# Fitting a minibinder to the endoribonuclease YbeY

This site on YbeY, an endoribonuclease from Aeromonas salmonicida, poses a mixed chemical problem. Charged and hydrophobic side chains lie together on its strands, flanked by a helix and a proline-rich loop. A binder has to cover the greasy parts without burying charges that have no partner.

Target sequence: MSVTLDLQLACADTDGLPGEAQLQGWLDGTILGFQEEAEVTVRIVDEAESRELNLTYRGKDKPTNVLSFPFEAPPGMELPLLGDLVICRQVVEQEATEQNKPLEAHWAHMVVHGSLHLLGYDHIEDDEAEEMEQLERDIMQELGFADPYLNDEE

Starting 87-residue minibinder: DYYEKLKERLANIIRSLKKENPKKWFFLQGIRFRLVPVSDDGDEDYYEYEVTIGRSTGRVPAEDDIDASLDGLISYLYSVFEELKNN

This is the structural model for those sequences.
């Protein structure tokens, strides 16, 4: 089985974005270990839309790398809709440069990170963050990428 | 089998709401469902689905027959979908 990907390219310039096959592989590698069926919308946006959504739903008037919007099926029912990811390409690209990370790896990390949020993981508390980050490391390694937290020396 | 087809109908309506108004869908934060108990002075042995779309909230009976519940949800969402298309 594979995750059903609904890809929405909502940015002005689509050059340099990950391909649909790359996004598919990252979603499959993250989600299929938890659920046999899932449908995820990935919307790639520019800063203006990311900023509007981040202000509306997180109270922060700035763009952010990824926003996760989980879908909760009606209680007692199982639907394959998992939720939506909204990813701001400019923030992802800027962070990869600033953190000296390959751009593809940083895109993959954002998709893995956002998908774990759709699955109900959180990293607000220290112990929750350690569990989620370890899942991220394991999944990223299985996808063929370096530890996304390797450069967190602080 | 019939239950699976009703679930697919519900999913298709949700997909259609997203497709017709993609940006509006994200500002409305999609659709949220809750199961709430109904406590009247008389009989309190039933539940309703509370369906939230943006700031709008509706109630649909949660029938013992899951297929009836799905039909109710489908009908409600379709009526909301038609209103959104007109605005």
């Amino acid at each position: 089985m594979s995750v059903t990907l609904d890809l929405q390219l909502a940015c002005a310039d689509t050059d340099g974005l990950p391909g649909e096959a790359q996004l598919q592989g990252w979603l499959d590698g993250t989600i299929l270990g938890f659920q046999e069926e899932a449908e995820v919308t990935v919307r790639i946006v520019d800063e203006a839309e990311s900023r509007e959504l981040n202000l509306t739903y997180r109270g922060k008037d700035k763009p952010t790398n990824v926003l996760s919007f989980p879908f909760e099926a009606p209680p007692g029912m199982e639907l394959p809709l998992l939720g939506d990811l909204v990813i701001c390409r400019q923030v992802v690209e800027q962070e990869a440069t600033e953190q000296n990370k390959p751009l593809e790896a940083h895109w993959a990390h954002m998709v893995v990170h956002g998908s774990l949020h759709l699955l109900g993981y959180d990293h607000i508390e220290d112990d929750e963050a350690e569990e989620m980050e370890q899942l991220e490391r394991d999944i990223m390694q299985e996808l063929g990428f370096a530890d996304p937290y390797l450069n967190d020396e602080e | 089998d019939y239950y699976e087809k009703l679930k697919e109908r519900l999913a298709n309506i949700i997909r259609s709401l997203k497709k017709e108004n993609p940006k509006k869908w994200f500002f409305l934060q999609g659709i949220r469902f809750r199961l709430v108990p109904v406590s009247d002075d008389g009989d309190e042995d039933y539940y309703e689905y509370e369906v939230t779309i943006g700031r709008s909230t509706g109630r649909v009976p949660a029938e013992d027959d899951i297929d009836a519940s799905l039909d109710g949800l489908i009908s409600y969402l379709y009526s909301v979908f038609e209103e959104l298309k007109n605005n």

All structures and binding changes here were predicted by computation, and none was measured. Each mutant was built on the current lead, the best design up to that point, and compared with it.

## F27K/Q29P/L70I/L73I

In the binder's loop, Phe27 lay against target Glu52 and Leu53, and both it and Gln29 made backbone hydrogen bonds to target Tyr57. In binder helix 2, Leu70 and Leu73 touched target Met77, with Leu73 also reaching Pro74.

The model predicted improved binding, and this mutant became the current lead. Pro29 rested on target Tyr57 and Phe69, Lys27 only grazed Glu52, and neither new isoleucine held a steady contact. Binder Ile31 gained a backbone hydrogen bond with target Glu72. Proline may have suited the aromatic patch, though no change was isolated.

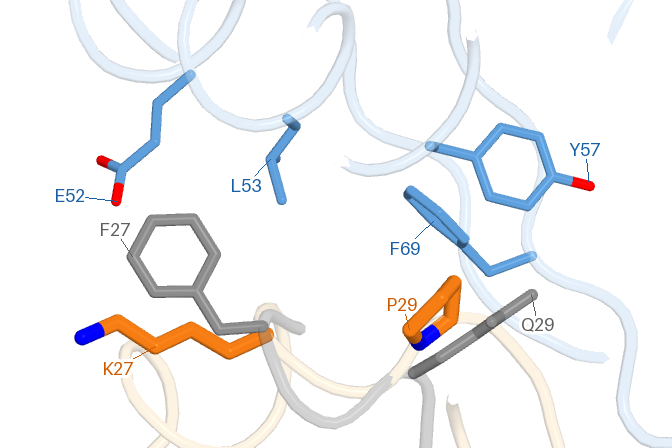
Q29P and F27K, with old side chains gray, new ones orange, and target Glu52, Leu53, Tyr57 and Phe69 blue. Dashes in these pictures mark polar contacts in a single prediction; the description keeps to bonds found in a majority of the models.

## K23E/R32S/D41S

Binder loop residue Lys23 brushed target Arg43, Arg32 in strand 1 leaned on target Glu72, and loop residue Asp41 had no lasting contact.

The changes produced roughly equivalent predicted binding, so the lead stayed. Glu23 and Ser32 kept the same partners, suggesting that neither positive charge had contributed much.

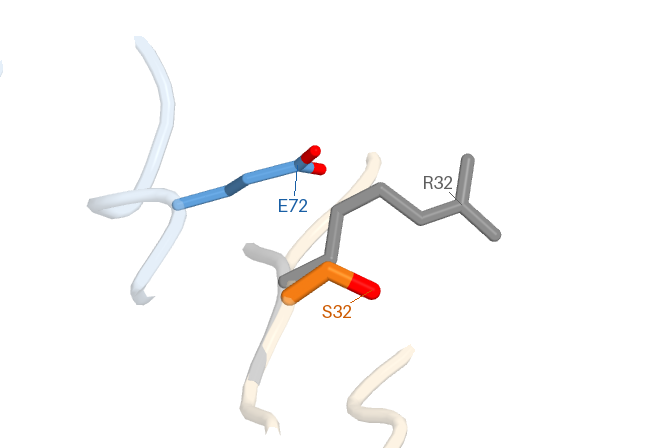
R32S beside target Glu72.

## A11I/F26G/P29A/R55G

Ala11 in binder helix 1 touched target Leu81. In the binder's loops, Phe26 covered target Thr41, Arg43, Asp84 and Val86, Pro29 met Tyr57 and Phe69, and Arg55 had no steady partner.

Computed binding strength held about level, and the mutant was not kept. The pose shifted: Ile11 reached target Leu79 and Pro80, Ala29 kept proline's partners, and the Gly26 and Gly55 backbones hydrogen-bonded to target Tyr57. These contacts may have offset the missing ring.

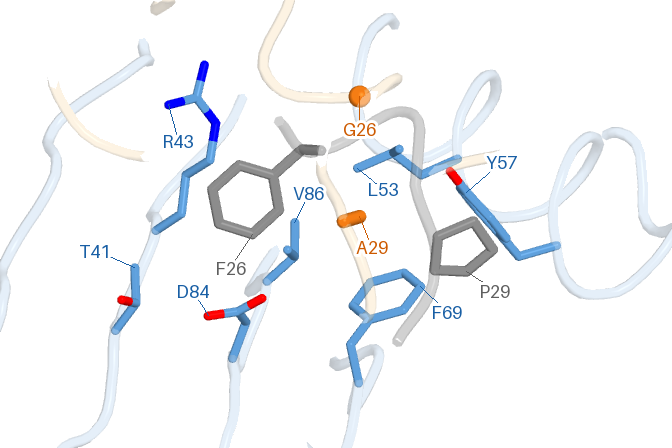
F26G and P29A with target Arg43, Tyr57, Phe69, Asp84 and Val86.

## F26G/G30F

Binder Phe26 was again taken off the target's strands, while loop residue Gly30, which skimmed target Phe69 and Pro70, became phenylalanine.

The model expected greatly diminished binding and could not place the binder reliably. Since F26G had been tolerated in other company, crowding at position 30 was the likelier cause, although the earlier compensation may also have been missing.

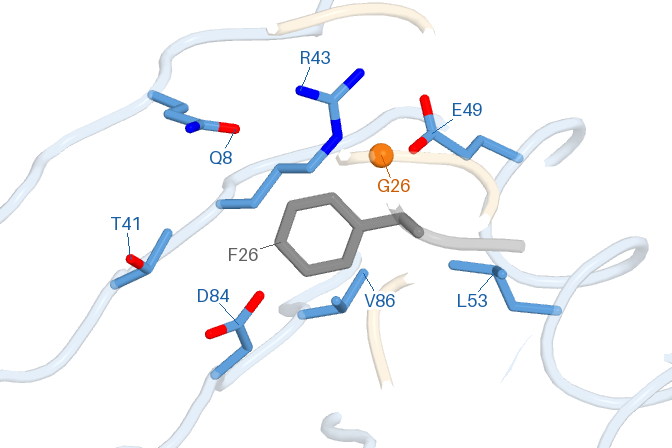
F26G with target Thr41, Arg43, Asp84 and Val86.

## Y3M/K7W/K18Q/F26R

In binder helix 1, Tyr3 grazed target Met77, Lys7 lay along Met77 to Leu79, and Lys18 hydrogen-bonded to Thr41 and formed a salt bridge with Asp84. Binder Phe26 sat against target Arg43 and its neighbors.

Predicted binding was far worse than the current lead's, with no dependable pose. Losing the salt bridge and putting arginine beside target Arg43 were both plausible penalties.

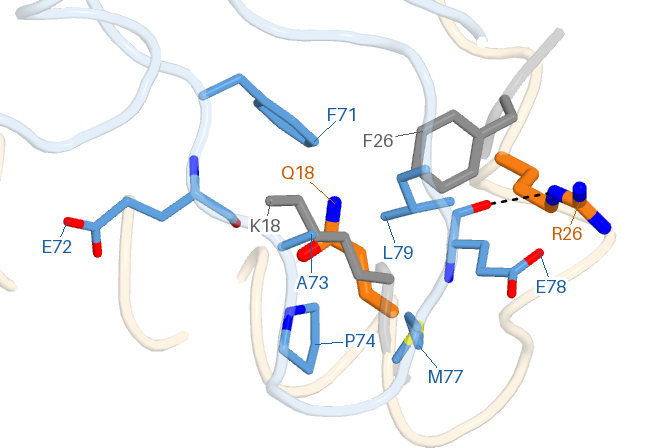
F26R and K18Q, with the old binder laid onto the new pose, near target Phe71, Pro74, Met77 and Leu79.

## I14S/I31R/R32Y

Ile14 in binder helix 1 touched target Phe71 and Leu81. Loop residue Ile31 also met Phe71 and paired its backbone with target Pro70 and Glu72, while binder Arg32 leaned on Glu72.

The prediction was severely impaired binding. No trustworthy pose emerged, but serine and arginine would probably cover target Phe71 poorly compared with isoleucines.

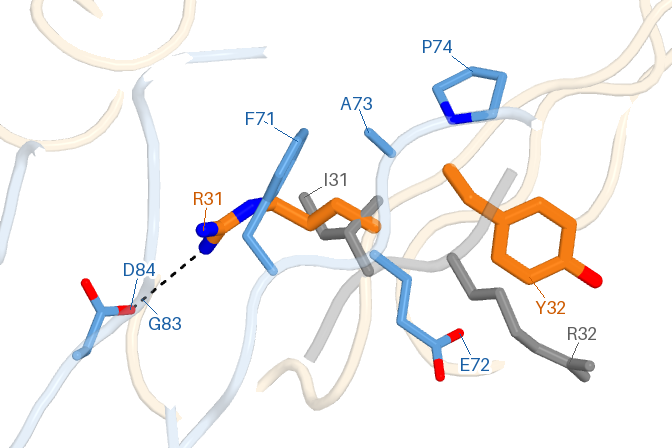
I31R and R32Y with target Phe71, Glu72, Ala73 and Pro74.

## W25F/R32S

Binder loop residue Trp25 donated a hydrogen bond to target Asp84, and Arg32 still rested against target Glu72.

The pair produced slightly tighter modelled binding and was carried forward. Phe25, whose ring has no donor, merely brushed Asp84, and Ser32 stayed on Glu72. Binder Leu10, Tyr49 and Ile66 gained contacts with target Pro74, Pro75 and Met77, respectively. Those also appeared in the neutral K23E/R32S/D41S mutant, so the contacts did not explain the gain.

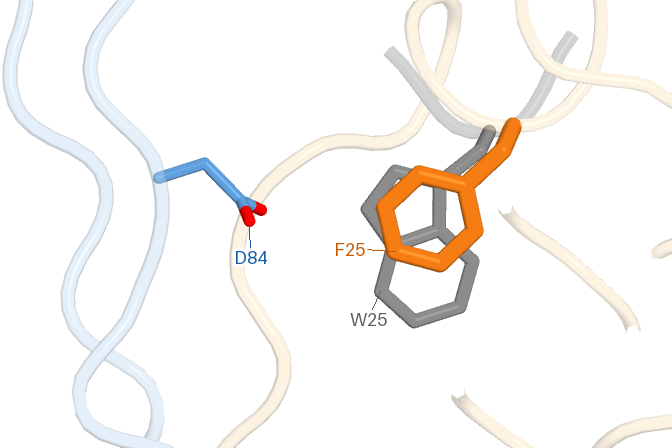
W25F beside target Asp84.

## K23E/F26I/I31V

Within the binder's loop, Lys23 grazed target Arg43, Phe26 covered Thr41, Arg43, Asp84 and Val86, and Ile31 touched Phe71 while pairing with the Glu72 backbone.

Predicted binding strength grew slightly, making this the current lead. Ile26 lay on the target helix at Glu52, Leu53 and Thr56, its backbone bonded to Tyr57. Val31 kept its predecessor's contacts and also paired with target Pro70, while Glu23 had no steady partner. Binder Phe25 now covered much of Phe26's former patch, so the loop may have shared out the surface better.

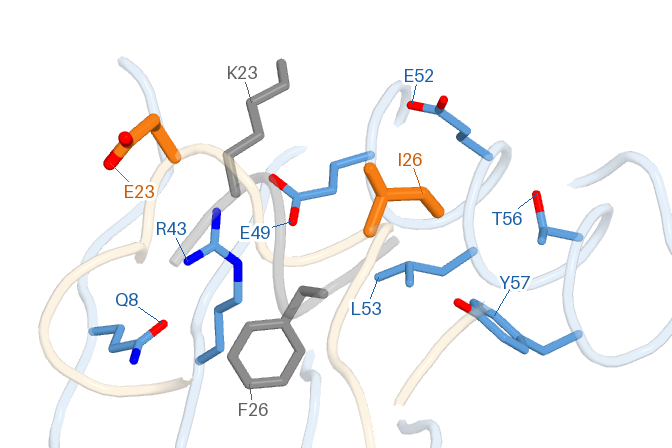
F26I and K23E with target Arg43, Glu52, Leu53, Thr56 and Tyr57.

## K7V/V31H/I73M

Binder Lys7 touched target Met77, Val31 lay along target Pro70 to Glu72, and Ile73 just reached target Pro74.

Given these changes, the model expected much weaker binding, and the pose was uncertain. Histidine, like arginine earlier, may have been too polar beside target Phe71, though the other changes could have contributed.

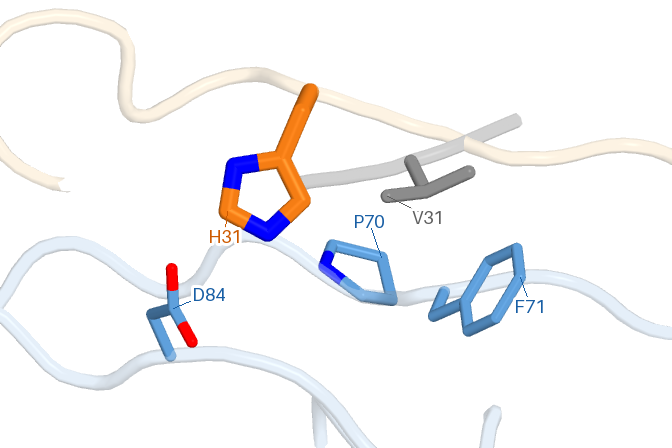
V31H with target Pro70, Phe71 and Asp84.

## R15Y/F33Y

Arg15 in binder helix 1 formed a salt bridge with target Glu39 and touched Leu81. Phe33 in strand 1 paired with the target Glu72 backbone and rested on Ala73 and Pro74.

Computed binding was far poorer than the current lead's, without a reliable placement. Tyrosine could not replace the salt bridge, and the added hydroxyl at position 33 may have fitted badly.

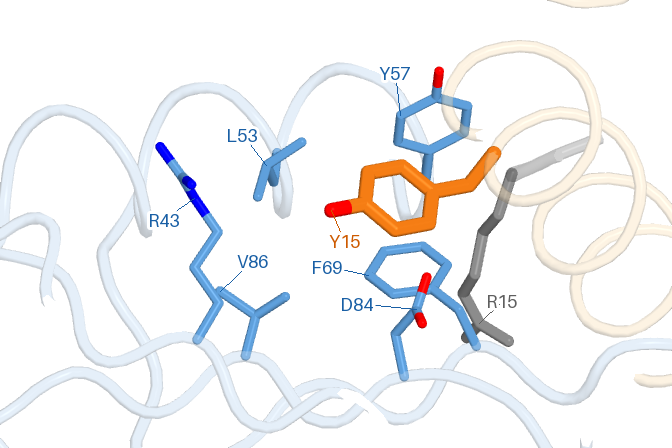
R15Y, with the old binder laid onto the new pose, near target Arg43, Leu53, Tyr57 and Phe69.

## G30I/F33R/G54F

The backbone of binder Gly30 hydrogen-bonded to target Asp84, Phe33 lay along target Glu72 to Pro74, and loop residue Gly54 skimmed target Tyr57.

The model returned sharply impaired binding and no convincing pose. Glycine allows close approaches and unusual backbone angles, so bulk at either site may have distorted the loops. Removing Phe33's ring was another possible cost.

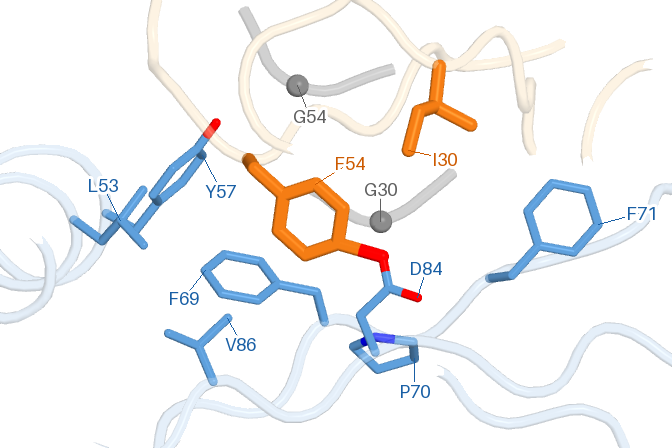
G54F and G30I with target Tyr57, Phe69, Pro70 and Asp84.

## A11L/F25D/I73L

Binder Phe25 covered target Arg43, Leu53, Asp84 and Val86, while Ala11 and Ile73 lightly touched target Leu81 and Pro74, respectively.

These changes produced far looser predicted binding. The binder adopted a different pose in which none of the new residues kept a steady contact. Aspartate probably gave up hydrophobic cover and may have been repelled by target Asp84.

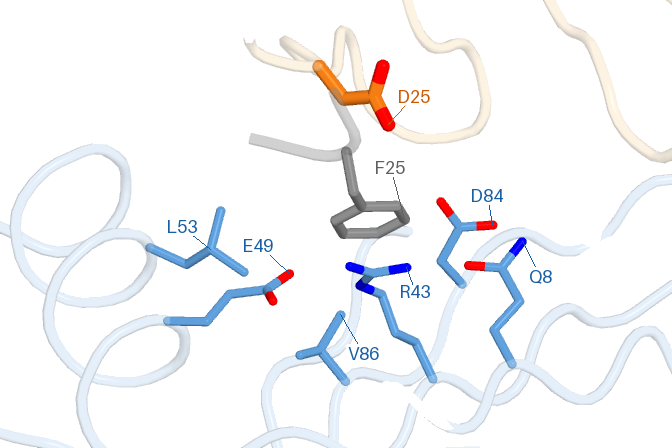
F25D with target Arg43, Leu53, Asp84 and Val86.

## R15V/K27I

Binder Arg15 was paired with target Glu39, and Lys27 only grazed target Tyr57.

Modelled binding strength shrank greatly, leaving the pose unresolved. This mutant shared the loss of Arg15 with R15Y/F33Y, which pointed toward the salt bridge without isolating it.

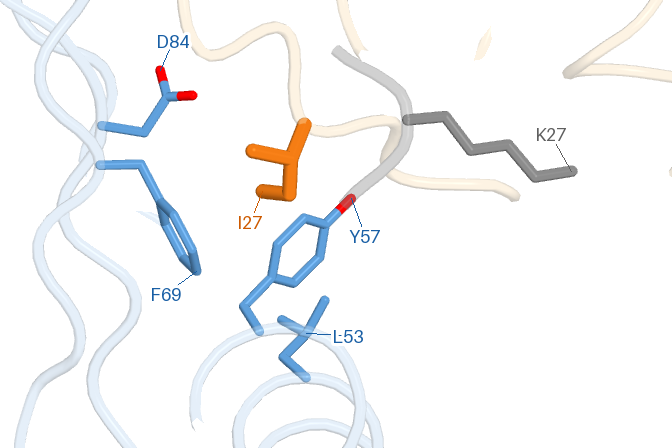
K27I, with the old binder laid onto the new pose, near target Leu53, Tyr57, Phe69 and Asp84.

## G54Y/I73L

Binder Gly54 and Ile73 made only glancing contact, with target Tyr57 and Pro74 respectively.

The model expected heavily diminished binding and offered no secure pose. Leu73 had been compatible with the starting interface, so an aromatic ring crowding position 54 seemed the likelier cause.

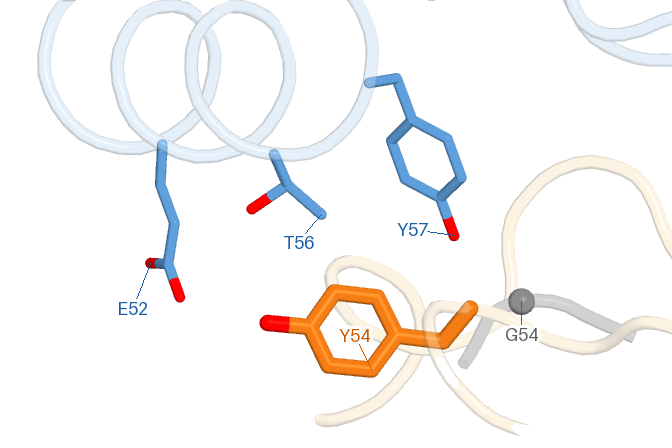
G54Y with target Glu52, Thr56 and Tyr57.

## K7A/K27D/P29V

Binder Lys7 touched target Met77, Lys27 brushed target Tyr57, and Pro29 sat on target Tyr57 and Phe69.

Predicted binding was better than that of the current lead, which this mutant replaced. Ala7 met target Met77 and Leu79, Val29 kept proline's aromatic partners, and Asp27 had no lasting contact. Alanine may have let helix 1 settle against the hydrophobic target loop, but the credit could not be divided.

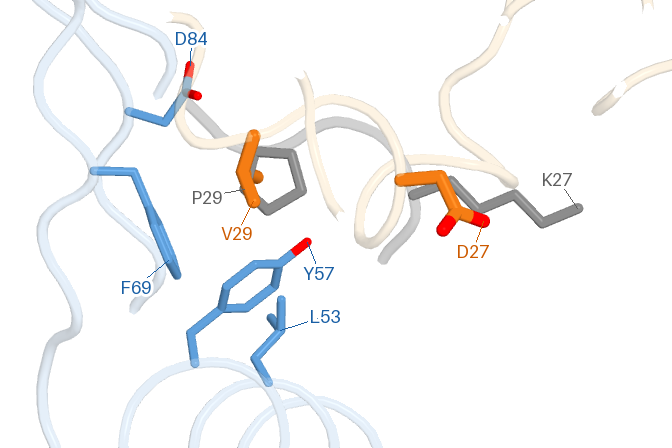
P29V and K27D with target Leu53, Tyr57, Phe69 and Asp84.

## I14F/V31F/F33N

Binder Ile14, Val31 and Phe33 surrounded target Phe71. Ile14 also reached target Leu81, and Phe33 reached Ala73 and Pro74.

The prediction was essentially unaltered binding, so the lead stood. Phe14 kept the same partners, Phe31 extended to target Pro74 and Leu79, and Asn33 hydrogen-bonded to the target backbone at Glu72 and Ala73. Binder Ala7 lost its contacts. The ring gained at position 31 may have made up for the one lost at 33.

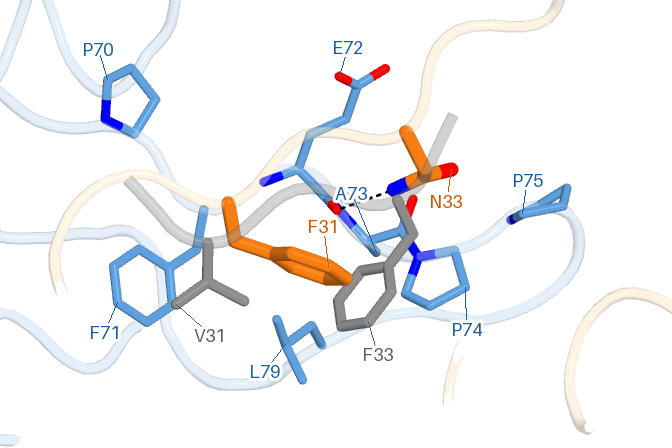
V31F and F33N with target Phe71, Glu72, Ala73, Pro74 and Leu79.

## The best design and what this target wants

The K7A/K27D/P29V mutant was the overall best, with far better predicted binding than the start and a confidently modelled interface. Altogether it carried K7A/K23E/W25F/F26I/F27D/Q29V/I31V/R32S/L70I/L73I.

Final sequence: DYYEKLAERLANIIRSLKKENPEKFIDLVGVSFRLVPVSDDGDEDYYEYEVTIGRSTGRVPAEDDIDASIDGIISYLYSVFEELKNN

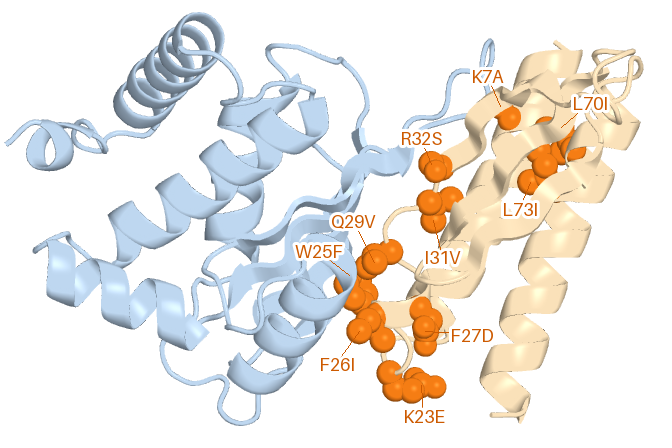
The final complex, with the target pale blue, the binder pale orange, and side chains that differ from the start as orange spheres.

Because changes always came in groups, preferences at single positions remained inferences. The predictions favored hydrophobic anchors in the binder's loop: phenylalanine at 25 over target Arg43, Asp84 and Val86, isoleucine at 26 on the target helix, and a compact nonpolar residue at 29 against target Tyr57 and Phe69.

They also favored nonpolar side chains at binder positions 14 and 31 around target Phe71, with the backbones of 31 and 33 paired to target Glu72. Phenylalanine suited position 33, although asparagine was tolerated alongside new rings at 14 and 31. Along helix 1, the preferred arrangement put Ala7 and Leu10 against the target's hydrophobic loop, with Arg15 and Lys18 forming salt bridges to target Glu39 and Asp84.

The predictions disfavored mutants that put bulk at binder Gly30 or Gly54, polar residues at 14 or 31, or aspartate at 25, and those that gave up either salt bridge.